The target is a PH domain-containing protein from Plasmodiidae, and the chain shown may be only one domain of it. The binder is a nanobody. Residues are numbered sequentially along each chain as shown.

Target sequence: MFKMEIVNEGWVFKQSKYLKRLRKRYIILTKNFICSFKSEYYQGEKPTEILYLNKFTELTSMDDIRKIKSISSELGLEDIHLFNVCYNNRKILFATMDKDEKNKWIRHISKQMIRPTVLVNE
Starting nanobody: QVQLVESGGGLVQAGGSLRLSCAASGFTSGVLDYYWYRQAPGKEREWVAAIYTALLPIRYADSVKGRFTISRDNAKNTVYLQMNSLKPEDTAVYYCNVANYDEDGERTDYWGQGTQVTVSA

A model of the two together, with the target as the first chain:
């Protein structure tokens, strides 16, 4: 079980657990996990979080204009694209600067989820 | 309760080999990532090698790449560091480090007591 293929990776903004602020994180998606890092140089660095994909219960596009504007203001960025997951009753918001990247993350994550209802029908 | 027991250190001549072991016990669940660090006298502790449960590639510090091999036995919760072609600059206390990520994704770090490796010229 040591060989796990990287399904997708890249920089995104990910909502922190306690302060609920979006932090820039390098995300690595494998078959069973999402790992977040503060740096793309993960030689010896420890993930800030490891999230189990079998504990994800929802994956949804967040298209609410008011929410998008709020997050855009927080980040000081325009043209952001949001999606969220539900993990152990915690909602985690993600933001990308590219619609295609958002859709790619949704596609790859949904393929790796083991159980829950996926609400996104693209 | 969590315990890490390192072994396999010792004195060896340059060019020789040693194999370090770190047996981990007391972990109930979660993801375990395994690391070796070392600390030479008068220097800061430095990372040597990592096995990431969630990542495909094993990682090595540049100074040991090609000479050291990290491996693990999940049935025994034991990680190994095979050290070949040892050099005097490899002299250090070697520490096993286990990062345990709980189901909320939070990390707790556990450290062994360390095992001395001394490489004579």
């Amino acid at each position: 079980m040591f060989k796990m293929e990287i399904v997708n990776e890249g920089w995104v903004f990910k909502q922190s657990k306690y302060l609920k602020r979006l932090r820039k994180r390098y995300i690595i998606l494998t078959k069973n996990f999402i790992c977040s890092f503060k740096s793309e140089y993960y030689q010896g660095e420890k993930p800030t979080e490891i999230l189990y994909l079998n504990k994800f219960t929802e994956l949804t596009s967040m298209d609410d204009i008011r929410k998008i504007k709020s997050i855009s203001s927080e980040l000081g960025l325009e043209d952001i694209h949001l999606f969220n997951v539900c993990y152990n009753n915690r909602k985690i918001l993600f933001a990308t600067m590219d619609k295609d990247e958002k859709n790619k993350w949704i596609r790859h994550i949904s393929k790796q989820m083991i159980r829950p209802t996926v609400l996104v029908n693209e | 309760q969590v315990q890490l027991v390192e072994s396999g250190g010792g004195l060896v001549q340059a060019g020789g080999s040693l194999r370090l072991s770190c047996a981990a016990s007391g972990f109930t669940s979660g993801v375990l990532d395994y690391y070796w660090y070392r600390q030479a006298p008068g220097k800061e502790r430095e990372w040597v090698a990592a096995i990431y449960t969630a990542l495909l590639p094993i990682r090595y510090a540049d100074s040991v790449k090609g000479r050291f091999t990290i491996s693990r036995d999940n049935a025994k919760n034991t990680v190994y560091l095979q050290m070949n072609s040892l050099k005097p600059e490899d002299t250090a206390v070697y520490y096993c480090n286990v990062a345990n990520y709980d189901e909320d994704g939070e990390r707790t770090d556990y450290w062994g007591q360390g095992t001395q490796v001394t490489v004579s010229a």

The site combines three kinds of surface. Strand residues Ile28, Phe33, Cys35, Phe37 and Ile50 offer a largely nonpolar patch, with Thr30, Glu49, Tyr52 and Tyr87 adding polar groups. Loops contribute Lys17, Tyr18, Asn88 and the stretch from Tyr42 to Pro47, which includes Lys46. Helical residues Phe2, Glu5 and Lys55 complete it. The starting nanobody meets this site with all three CDR loops and with framework residue Trp47.

Every structure and every binding outcome below is computed, not measured, so each is a plausible prediction still awaiting a test. The reference is the starting nanobody until a mutant is predicted to bind better; that mutant then becomes the reference.

Mutant 1: A99D

Q: Is the A99D variant worth synthesizing if the goal is tighter predicted binding?

A: No, it probably binds far worse, so the reference is unchanged. Ala99 sits in CDR3 and has no steady contact with the target. With Asp99 the model no longer places the nanobody confidently. No lost contact explains the drop; a charged side chain replacing a small nonpolar one may simply be poorly tolerated within this loop.

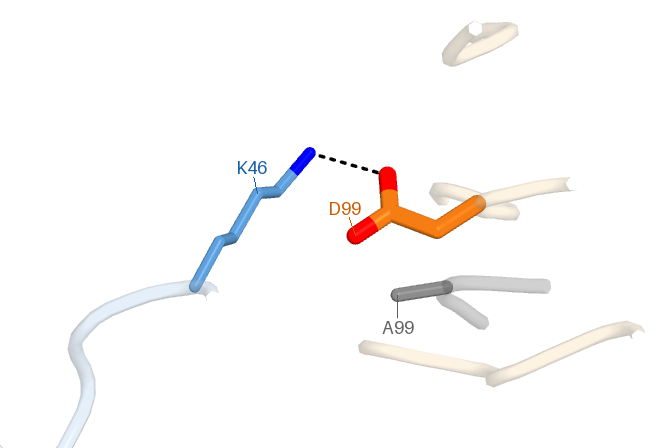
Close-up of A99D with target residue Lys46; the old side chain is gray, the new one orange and the target blue. Only one of the repeated predictions is pictured each time, with dashes for its possible hydrogen bonds; only those that persist from model to model count as bonds in the text.

Mutant 2: D102N/R107A

Q: Is it true that D102N/R107A would leave binding to the target unaffected?

A: No, binding is predicted to drop sharply, and the reference stays. Both residues are in CDR3. In the reference, Asp102 only grazes the target's Ile50 and Tyr52, while Arg107 lies against Lys46. The mutant has no reliable predicted pose. R107A removes a long side chain that touches the target, which may contribute, but the two substitutions are not separated here.

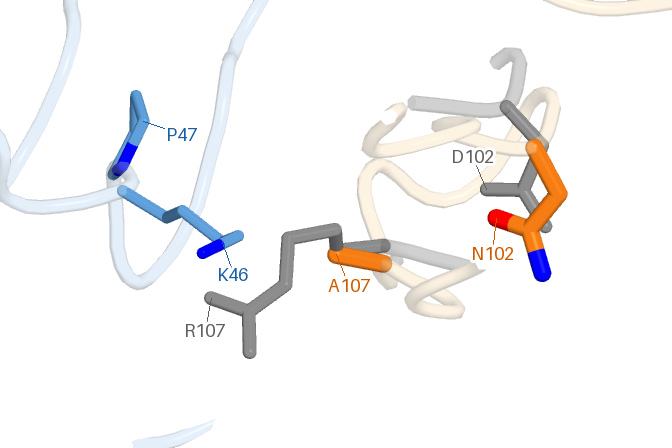
Close-up of R107A and D102N with target residues Lys46 and Pro47.

Mutant 3: E103S

Q: Categorise E103S: affinity-enhancing, affinity-reducing, or affinity-neutral.

A: Affinity-reducing, by a large predicted margin; the reference is retained. Glu103, in CDR3, forms a salt bridge with the target's Lys55 and packs along it, while its backbone hydrogen-bonds to Tyr87. Ser103 is short and uncharged, so it cannot form that salt bridge. Losing the charge pair is a likely reason that the model finds no dependable placement.

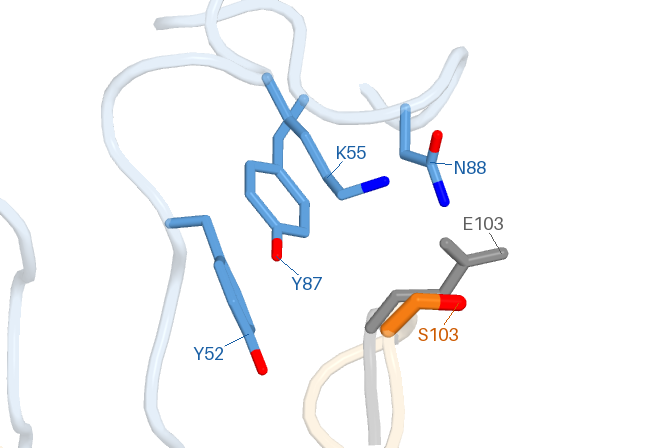
Close-up of E103S with target residues Tyr52, Lys55, Tyr87 and Asn88.

Mutant 4: Y101F

Q: Does Y101F improve complementarity at the interface with the target?

A: No, binding is predicted to worsen greatly, and the reference is kept. Tyr101 of CDR3 packs on the target's Pro47, Glu49 and Ile50, and its side chain hydrogen-bonds to the backbone of Pro47. Its own backbone also bonds to Tyr52. Phenylalanine keeps the aromatic ring but lacks the hydroxyl, so the side-chain hydrogen bond is unavailable. That loss probably matters, since the predicted pose becomes unreliable.

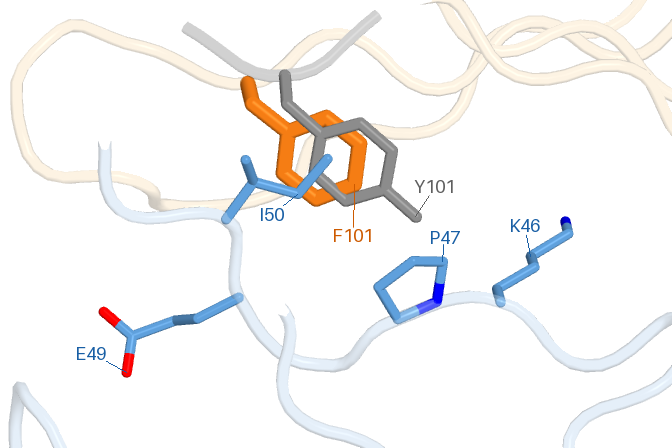
Close-up of Y101F with target residues Lys46, Pro47, Glu49 and Ile50.

Mutant 5: L56R/E106D

Q: Claim: the L56R/E106D variant and the reference bind the target about equally. True or false?

A: False; the variant is predicted to bind far worse and is not carried forward. Leu56, in CDR2, packs against the target's Lys3, Met4, Glu5 and Ile6. Glu106, in CDR3, forms a salt bridge with Lys17. Neither arrangement can be confirmed in the mutant, whose pose is uncertain. L56R puts a positive charge near Lys3, whereas E106D keeps the acid but shortens it. Either could be harmful, and the pair does not show which is.

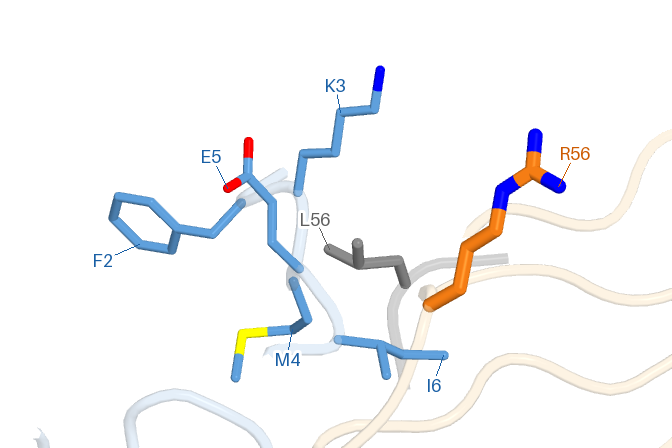
Close-up of L56R with target residues Phe2, Lys3, Met4, Glu5 and Ile6.

Mutant 6: L32K/D104N

Q: Is the L32K/D104N variant worth synthesizing if the goal is tighter predicted binding?

A: Yes, likely worth it: binding is predicted to improve, and both substitutions enter the reference. Residue 32, in CDR1, has no steady target contact as either leucine or lysine. Residue 104, in CDR3, changes from grazing Lys17, Glu49, Tyr87, Asn88 and Arg90 to making a backbone hydrogen bond to Lys17. Elsewhere, the nanobody's Tyr52 gains packing on Phe37, while Val31 loses its packing on Ile50. The new bond may help, but the credit cannot be divided between the two substitutions.

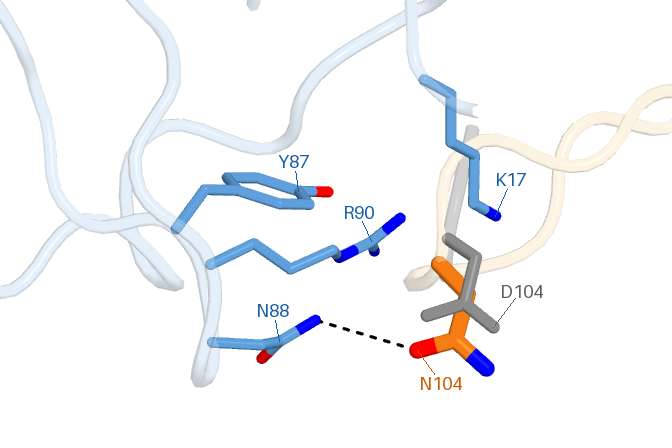
Close-up of D104N with target residues Lys17, Tyr87, Asn88 and Arg90.

Mutant 7: G30Y/N97W

Q: Is it true that G30Y/N97W would leave binding to the target unaffected?

A: No, binding is predicted to fall a long way, so the reference holds. Gly30, in CDR1, merely brushes the target's Tyr52, and Asn97, in CDR3, hydrogen-bonds to Lys46. Both replacements are large aromatics, and the model loses its confident pose. Added bulk is a plausible cause at either position, but the joint result cannot assign it.

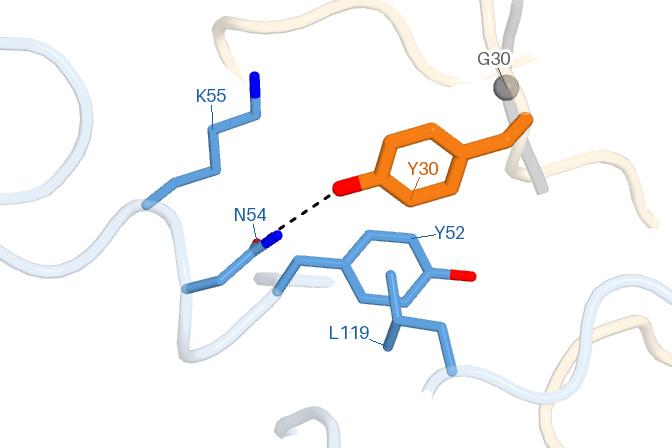
Close-up of G30Y with target residues Tyr52, Asn54, Lys55 and Leu119.

Mutant 8: G30S

Q: Categorise G30S: affinity-enhancing, affinity-reducing, or affinity-neutral.

A: Affinity-reducing, with a large predicted loss; the reference does not change. Ser30 grazes the target's Tyr52 much as Gly30 does, so the direct contact explains little. The changes are in its neighbours: Val31 and Tyr101 both lose their backbone hydrogen bonds to Tyr52, and the nanobody's Tyr52 no longer packs on Phe37. Val31 does regain Ile50. Even a small added side chain seems to disturb this part of CDR1.

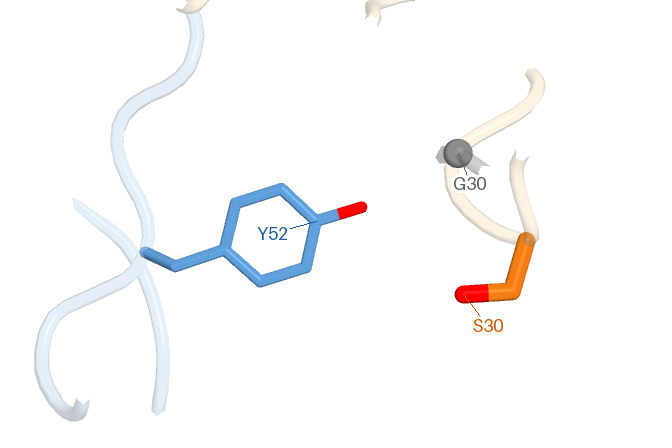
Close-up of G30S with target residue Tyr52.

Mutant 9: V31A

Q: Does V31A improve complementarity at the interface with the target?

A: No, binding is predicted to worsen greatly, and Val31 stays in the reference. This CDR1 residue packs on the target's Phe33 and Tyr52, and its backbone hydrogen-bonds to Tyr52. Alanine is also nonpolar but smaller, so it can cover less of that surface. The lost contact area is a reasonable explanation for a pose the model cannot fix with confidence.

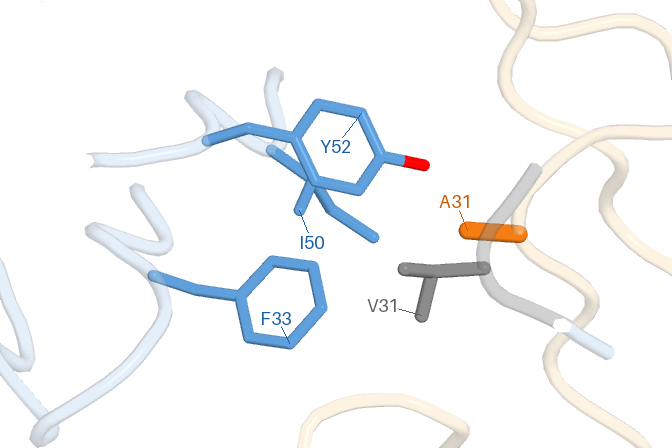
Close-up of V31A with target residues Phe33, Ile50 and Tyr52.

Mutant 10: Y52S

Q: Claim: the Y52S variant and the reference bind the target about equally. True or false?

A: False; the variant is predicted to bind far worse, and the reference remains. The nanobody's Tyr52, in CDR2, packs on the target's Phe37, Glu45 and Pro47, and its side chain hydrogen-bonds to the backbone of Tyr42, Gly44 and Glu45. Ser52 only skims Phe2, and the whole predicted pose shifts. Serine keeps a hydroxyl but has neither the reach nor the aromatic ring of tyrosine, which probably accounts for the loss.

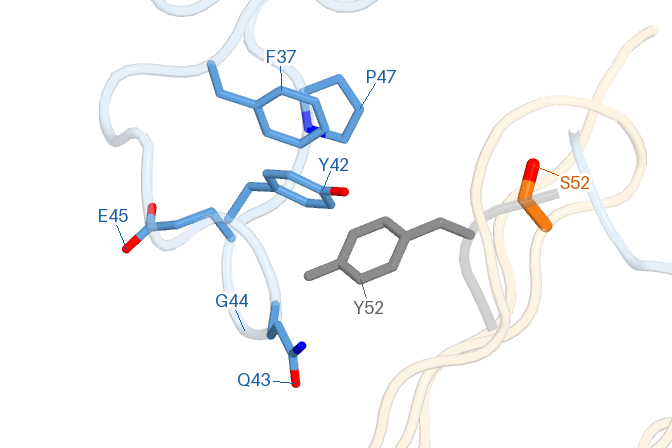
Close-up of Y52S with target residues Phe37, Tyr42, Gln43, Gly44, Glu45 and Pro47.

Mutant 11: P57E

Q: Is the P57E variant worth synthesizing if the goal is tighter predicted binding?

A: Yes, likely worth it: binding is predicted to improve, and P57E joins L32K and D104N in the reference. Pro57, in CDR2, packs on the target's Phe2. Glu57 gives that up and only grazes Ile6 and Tyr42, while nearby Arg59 gains packing on Gln43. That gain may help, but these modest changes do not fully explain the improvement.

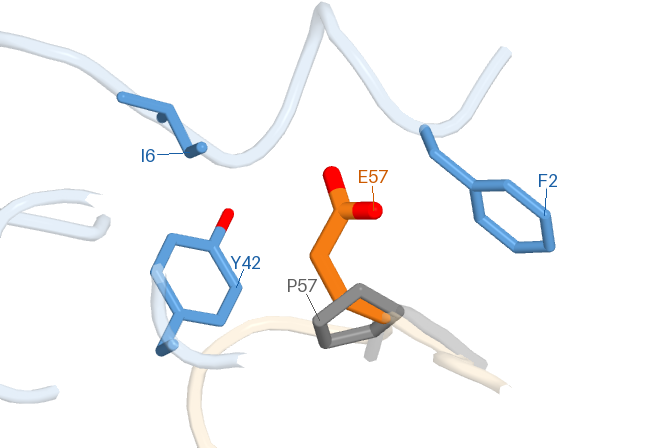
Close-up of P57E with target residues Phe2, Ile6 and Tyr42.

Mutant 12: A54G/L56F

Q: Is it true that A54G/L56F would leave binding to the target unaffected?

A: No, binding is predicted to drop, though less severely than in a collapse of the pose; the reference stands. Both residues are in CDR2. Ala54 packs on the target's Phe33 and Ile50 and has a backbone hydrogen bond to Thr30, whereas Gly54 only grazes Thr30 and Phe33. Phe56 still packs on Glu5, as Leu56 does. Farther away, Glu103 loses its salt bridge with Lys55 and its packing there and on Tyr52. Glycine's missing side chain may weaken the nonpolar contact, but the two substitutions remain entangled.

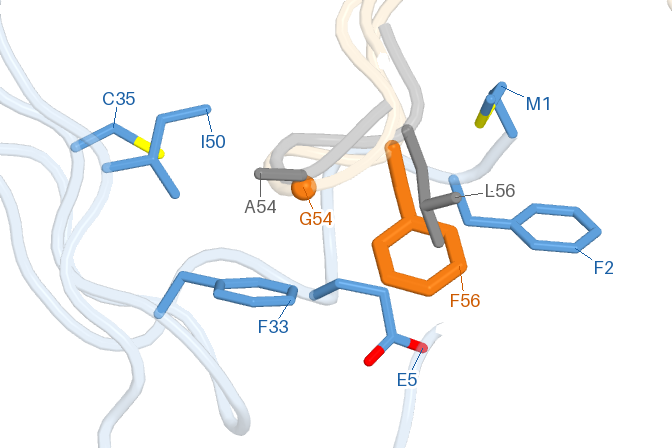
Close-up of A54G and L56F with target residues Met1, Phe2, Glu5, Phe33, Cys35 and Ile50.

Mutant 13: N104D

Q: Categorise N104D: affinity-enhancing, affinity-reducing, or affinity-neutral.

A: Affinity-neutral, by prediction, so Asn104 remains in the reference. This substitution restores the starting residue in CDR3. Asn104 has a backbone hydrogen bond to the target's Lys17 and another hydrogen bond to Asn88; Asp104 keeps only the first. The Asn88 bond therefore seems to add little. In the current reference, at least, either side chain serves about equally well.

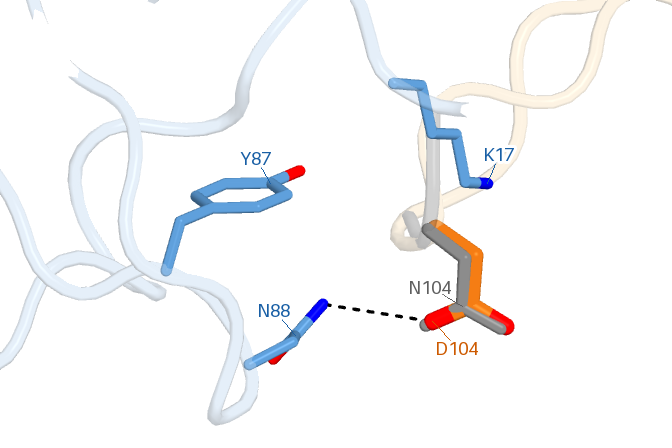
Close-up of N104D with target residues Lys17, Tyr87 and Asn88.

Mutant 14: A54Y/R59Y

Q: Does A54Y/R59Y improve complementarity at the interface with the target?

A: No, binding is predicted to be about unchanged, and the reference is kept. In CDR2, Tyr54 packs on the target's Phe33, Cys35 and Ile50 but loses the backbone bond to Thr30. Tyr59 keeps the hydrogen bond to Tyr42 and the packing on Gln43. Glu57 gains a bond to Tyr42, while Leu55 loses Cys35 and Phe37. Gains and losses may roughly cancel, though the pair could also hide opposing effects.

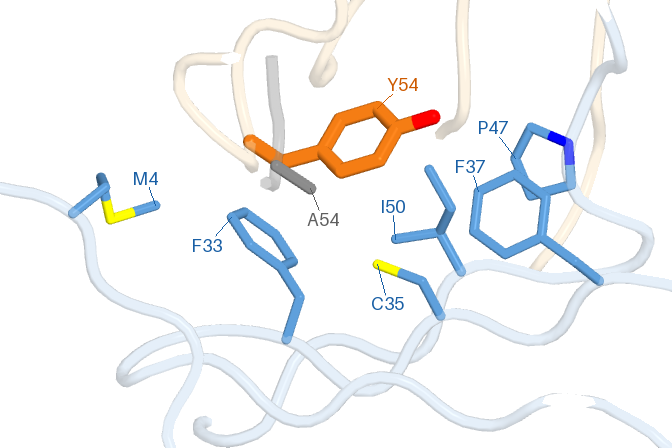
Close-up of A54Y with target residues Met4, Phe33, Cys35, Phe37, Pro47 and Ile50.

Mutant 15: D33P/R59K

Q: Claim: the D33P/R59K variant and the reference bind the target about equally. True or false?

A: False; the variant is predicted to bind far worse and is set aside. Asp33, in CDR1, brushes the target's Pro47 and Ile50. Arg59, in CDR2, hydrogen-bonds to Tyr42 and packs on Tyr42 and Gln43. The mutant has no trustworthy pose. R59K preserves the positive charge, while D33P removes a negative one, so D33P is the more drastic change, but the pair alone cannot settle the blame.

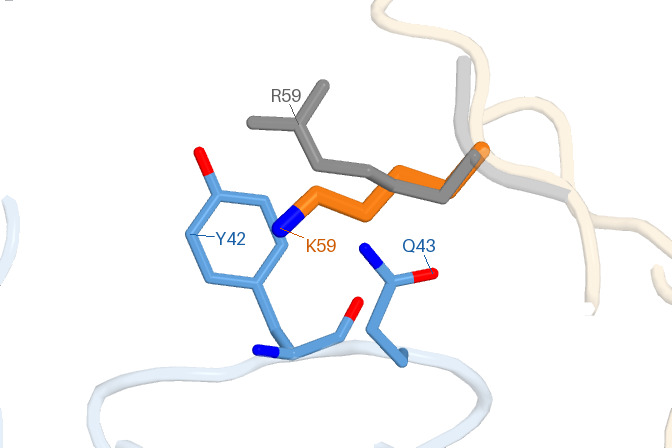
Close-up of R59K, with the variant laid onto the earlier design's pose, and target residues Tyr42 and Gln43.

Mutant 16: A54R

Q: Is the A54R variant worth synthesizing if the goal is tighter predicted binding?

A: No, it probably binds far worse, and Ala54 stays in the reference. Arg54 does make contacts: it packs on the target's Phe33 and Tyr52 and hydrogen-bonds to Tyr52. But Val31 loses its packing on those same two residues and its backbone bond to Tyr52. A long, charged side chain appears to displace a better nonpolar fit, and new packing by Leu55 and Leu56 does not compensate.

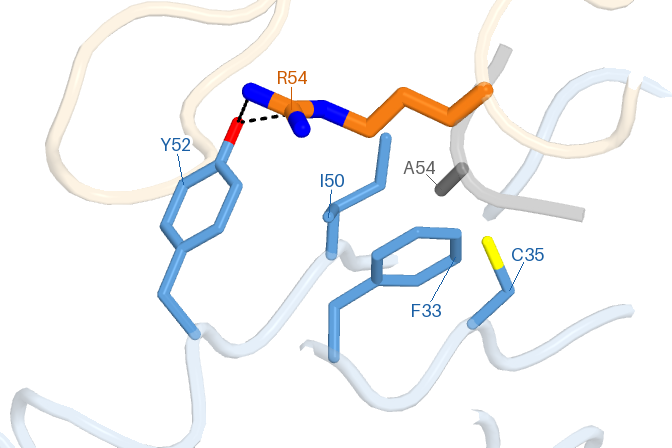
Close-up of A54R with target residues Phe33, Cys35, Ile50 and Tyr52.

Mutant 17: E57L/N104D

Q: Is it true that E57L/N104D would leave binding to the target unaffected?

A: Yes, essentially unaffected by prediction, and the reference is not replaced. Leu57, in CDR2, packs on the target's Tyr42, where Glu57 only grazes it. In exchange, Leu55 loses Tyr42, and Arg59 loses both its bond to Tyr42 and its packing on Gln43. In CDR3, Asp104 keeps the backbone bond to Lys17 without the Asn88 bond. Since N104D alone is also about neutral, a negative charge at position 57 does not look essential.

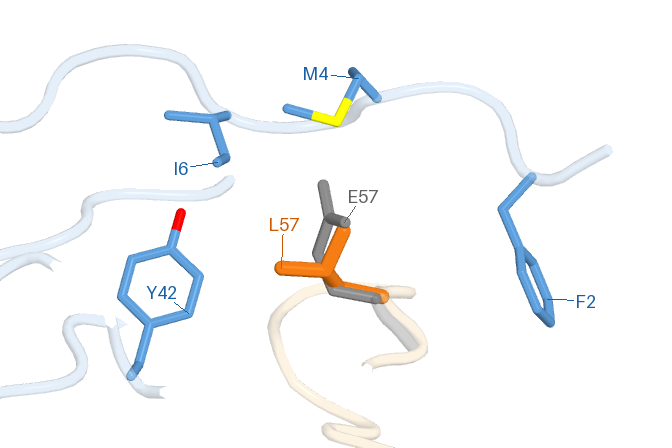
Close-up of E57L with target residues Phe2, Met4, Ile6 and Tyr42.

Mutant 18: L55N/D102E

Q: Categorise L55N/D102E: affinity-enhancing, affinity-reducing, or affinity-neutral.

A: Affinity-reducing, with a large predicted loss, so the reference is unchanged. Leu55, in CDR2, packs on the target's Ile28, Cys35, Phe37 and Tyr42. Asp102, in CDR3, only brushes Ile50 and Tyr52. The model cannot settle the mutant's pose. Placing polar asparagine against a mostly nonpolar patch is a likely problem, but a contribution from D102E cannot be excluded.

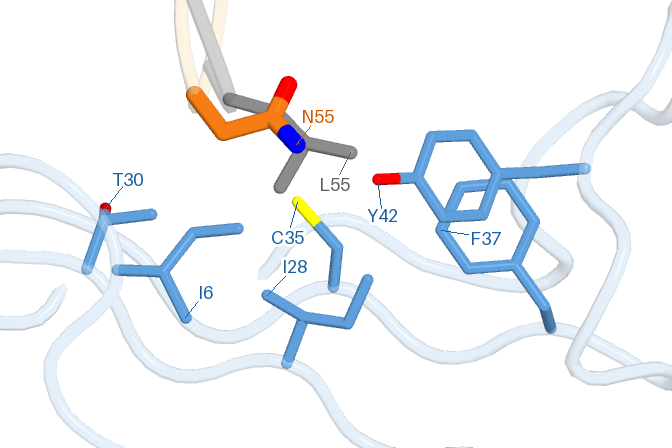
Close-up of L55N, with the variant laid onto the earlier design's pose, and target residues Ile6, Ile28, Thr30, Cys35, Phe37 and Tyr42.

The best design

The last reference is the overall best. It carries L32K, D104N and P57E, and is predicted to bind far better than the starting nanobody.

Final nanobody: QVQLVESGGGLVQAGGSLRLSCAASGFTSGVKDYYWYRQAPGKEREWVAAIYTALLEIRYADSVKGRFTISRDNAKNTVYLQMNSLKPEDTAVYYCNVANYDENGERTDYWGQGTQVTVSA

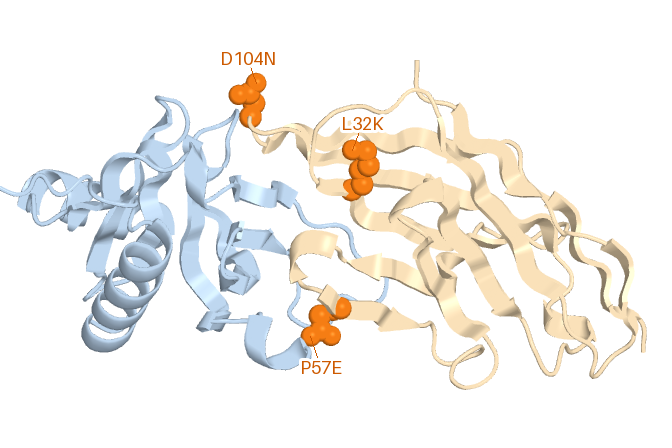
The whole final complex, with the target pale blue, the binder pale orange and the side chains that differ from the start shown as orange spheres.

What this target wants from a binder

Q: Which positions carry the interface, and what does each need?

A: The predictions favor a nonpolar centre framed by specific polar contacts. Against the strands, position 31 wants valine's bulk, since alanine is too little. Position 54 suits alanine; arginine is strongly disfavored, tyrosine is tolerated alongside R59Y, and glycine is doubtful because it was tried only with L56F. Leucine at 55 fits the nonpolar patch, though the evidence against asparagine comes from a pair.

Two of the nanobody's tyrosines look hard to replace. Tyr52 offers an aromatic ring and hydrogen bonds to the target's 42–45 loop, and Tyr101 appears to need its hydroxyl, since phenylalanine is not enough. Glu103 supplies an acid for the target's Lys55, and serine is no substitute. Glu106 and Asp109 form similar salt bridges with Lys17 and Lys46, but Glu106 is changed only within a pair and Asp109 not at all.

Other positions are more forgiving. Asparagine and aspartate are about equal at 104, and glutamate at 57 improves on proline without its charge appearing essential. L32K arrives in a favorable pair, so its own share is unknown.

The predictions advise against replacing Gly30, even with serine, and against a charge at Ala99 or a long charged group at 54. They also advise caution with paired changes at contact residues, which can fail without revealing the cause.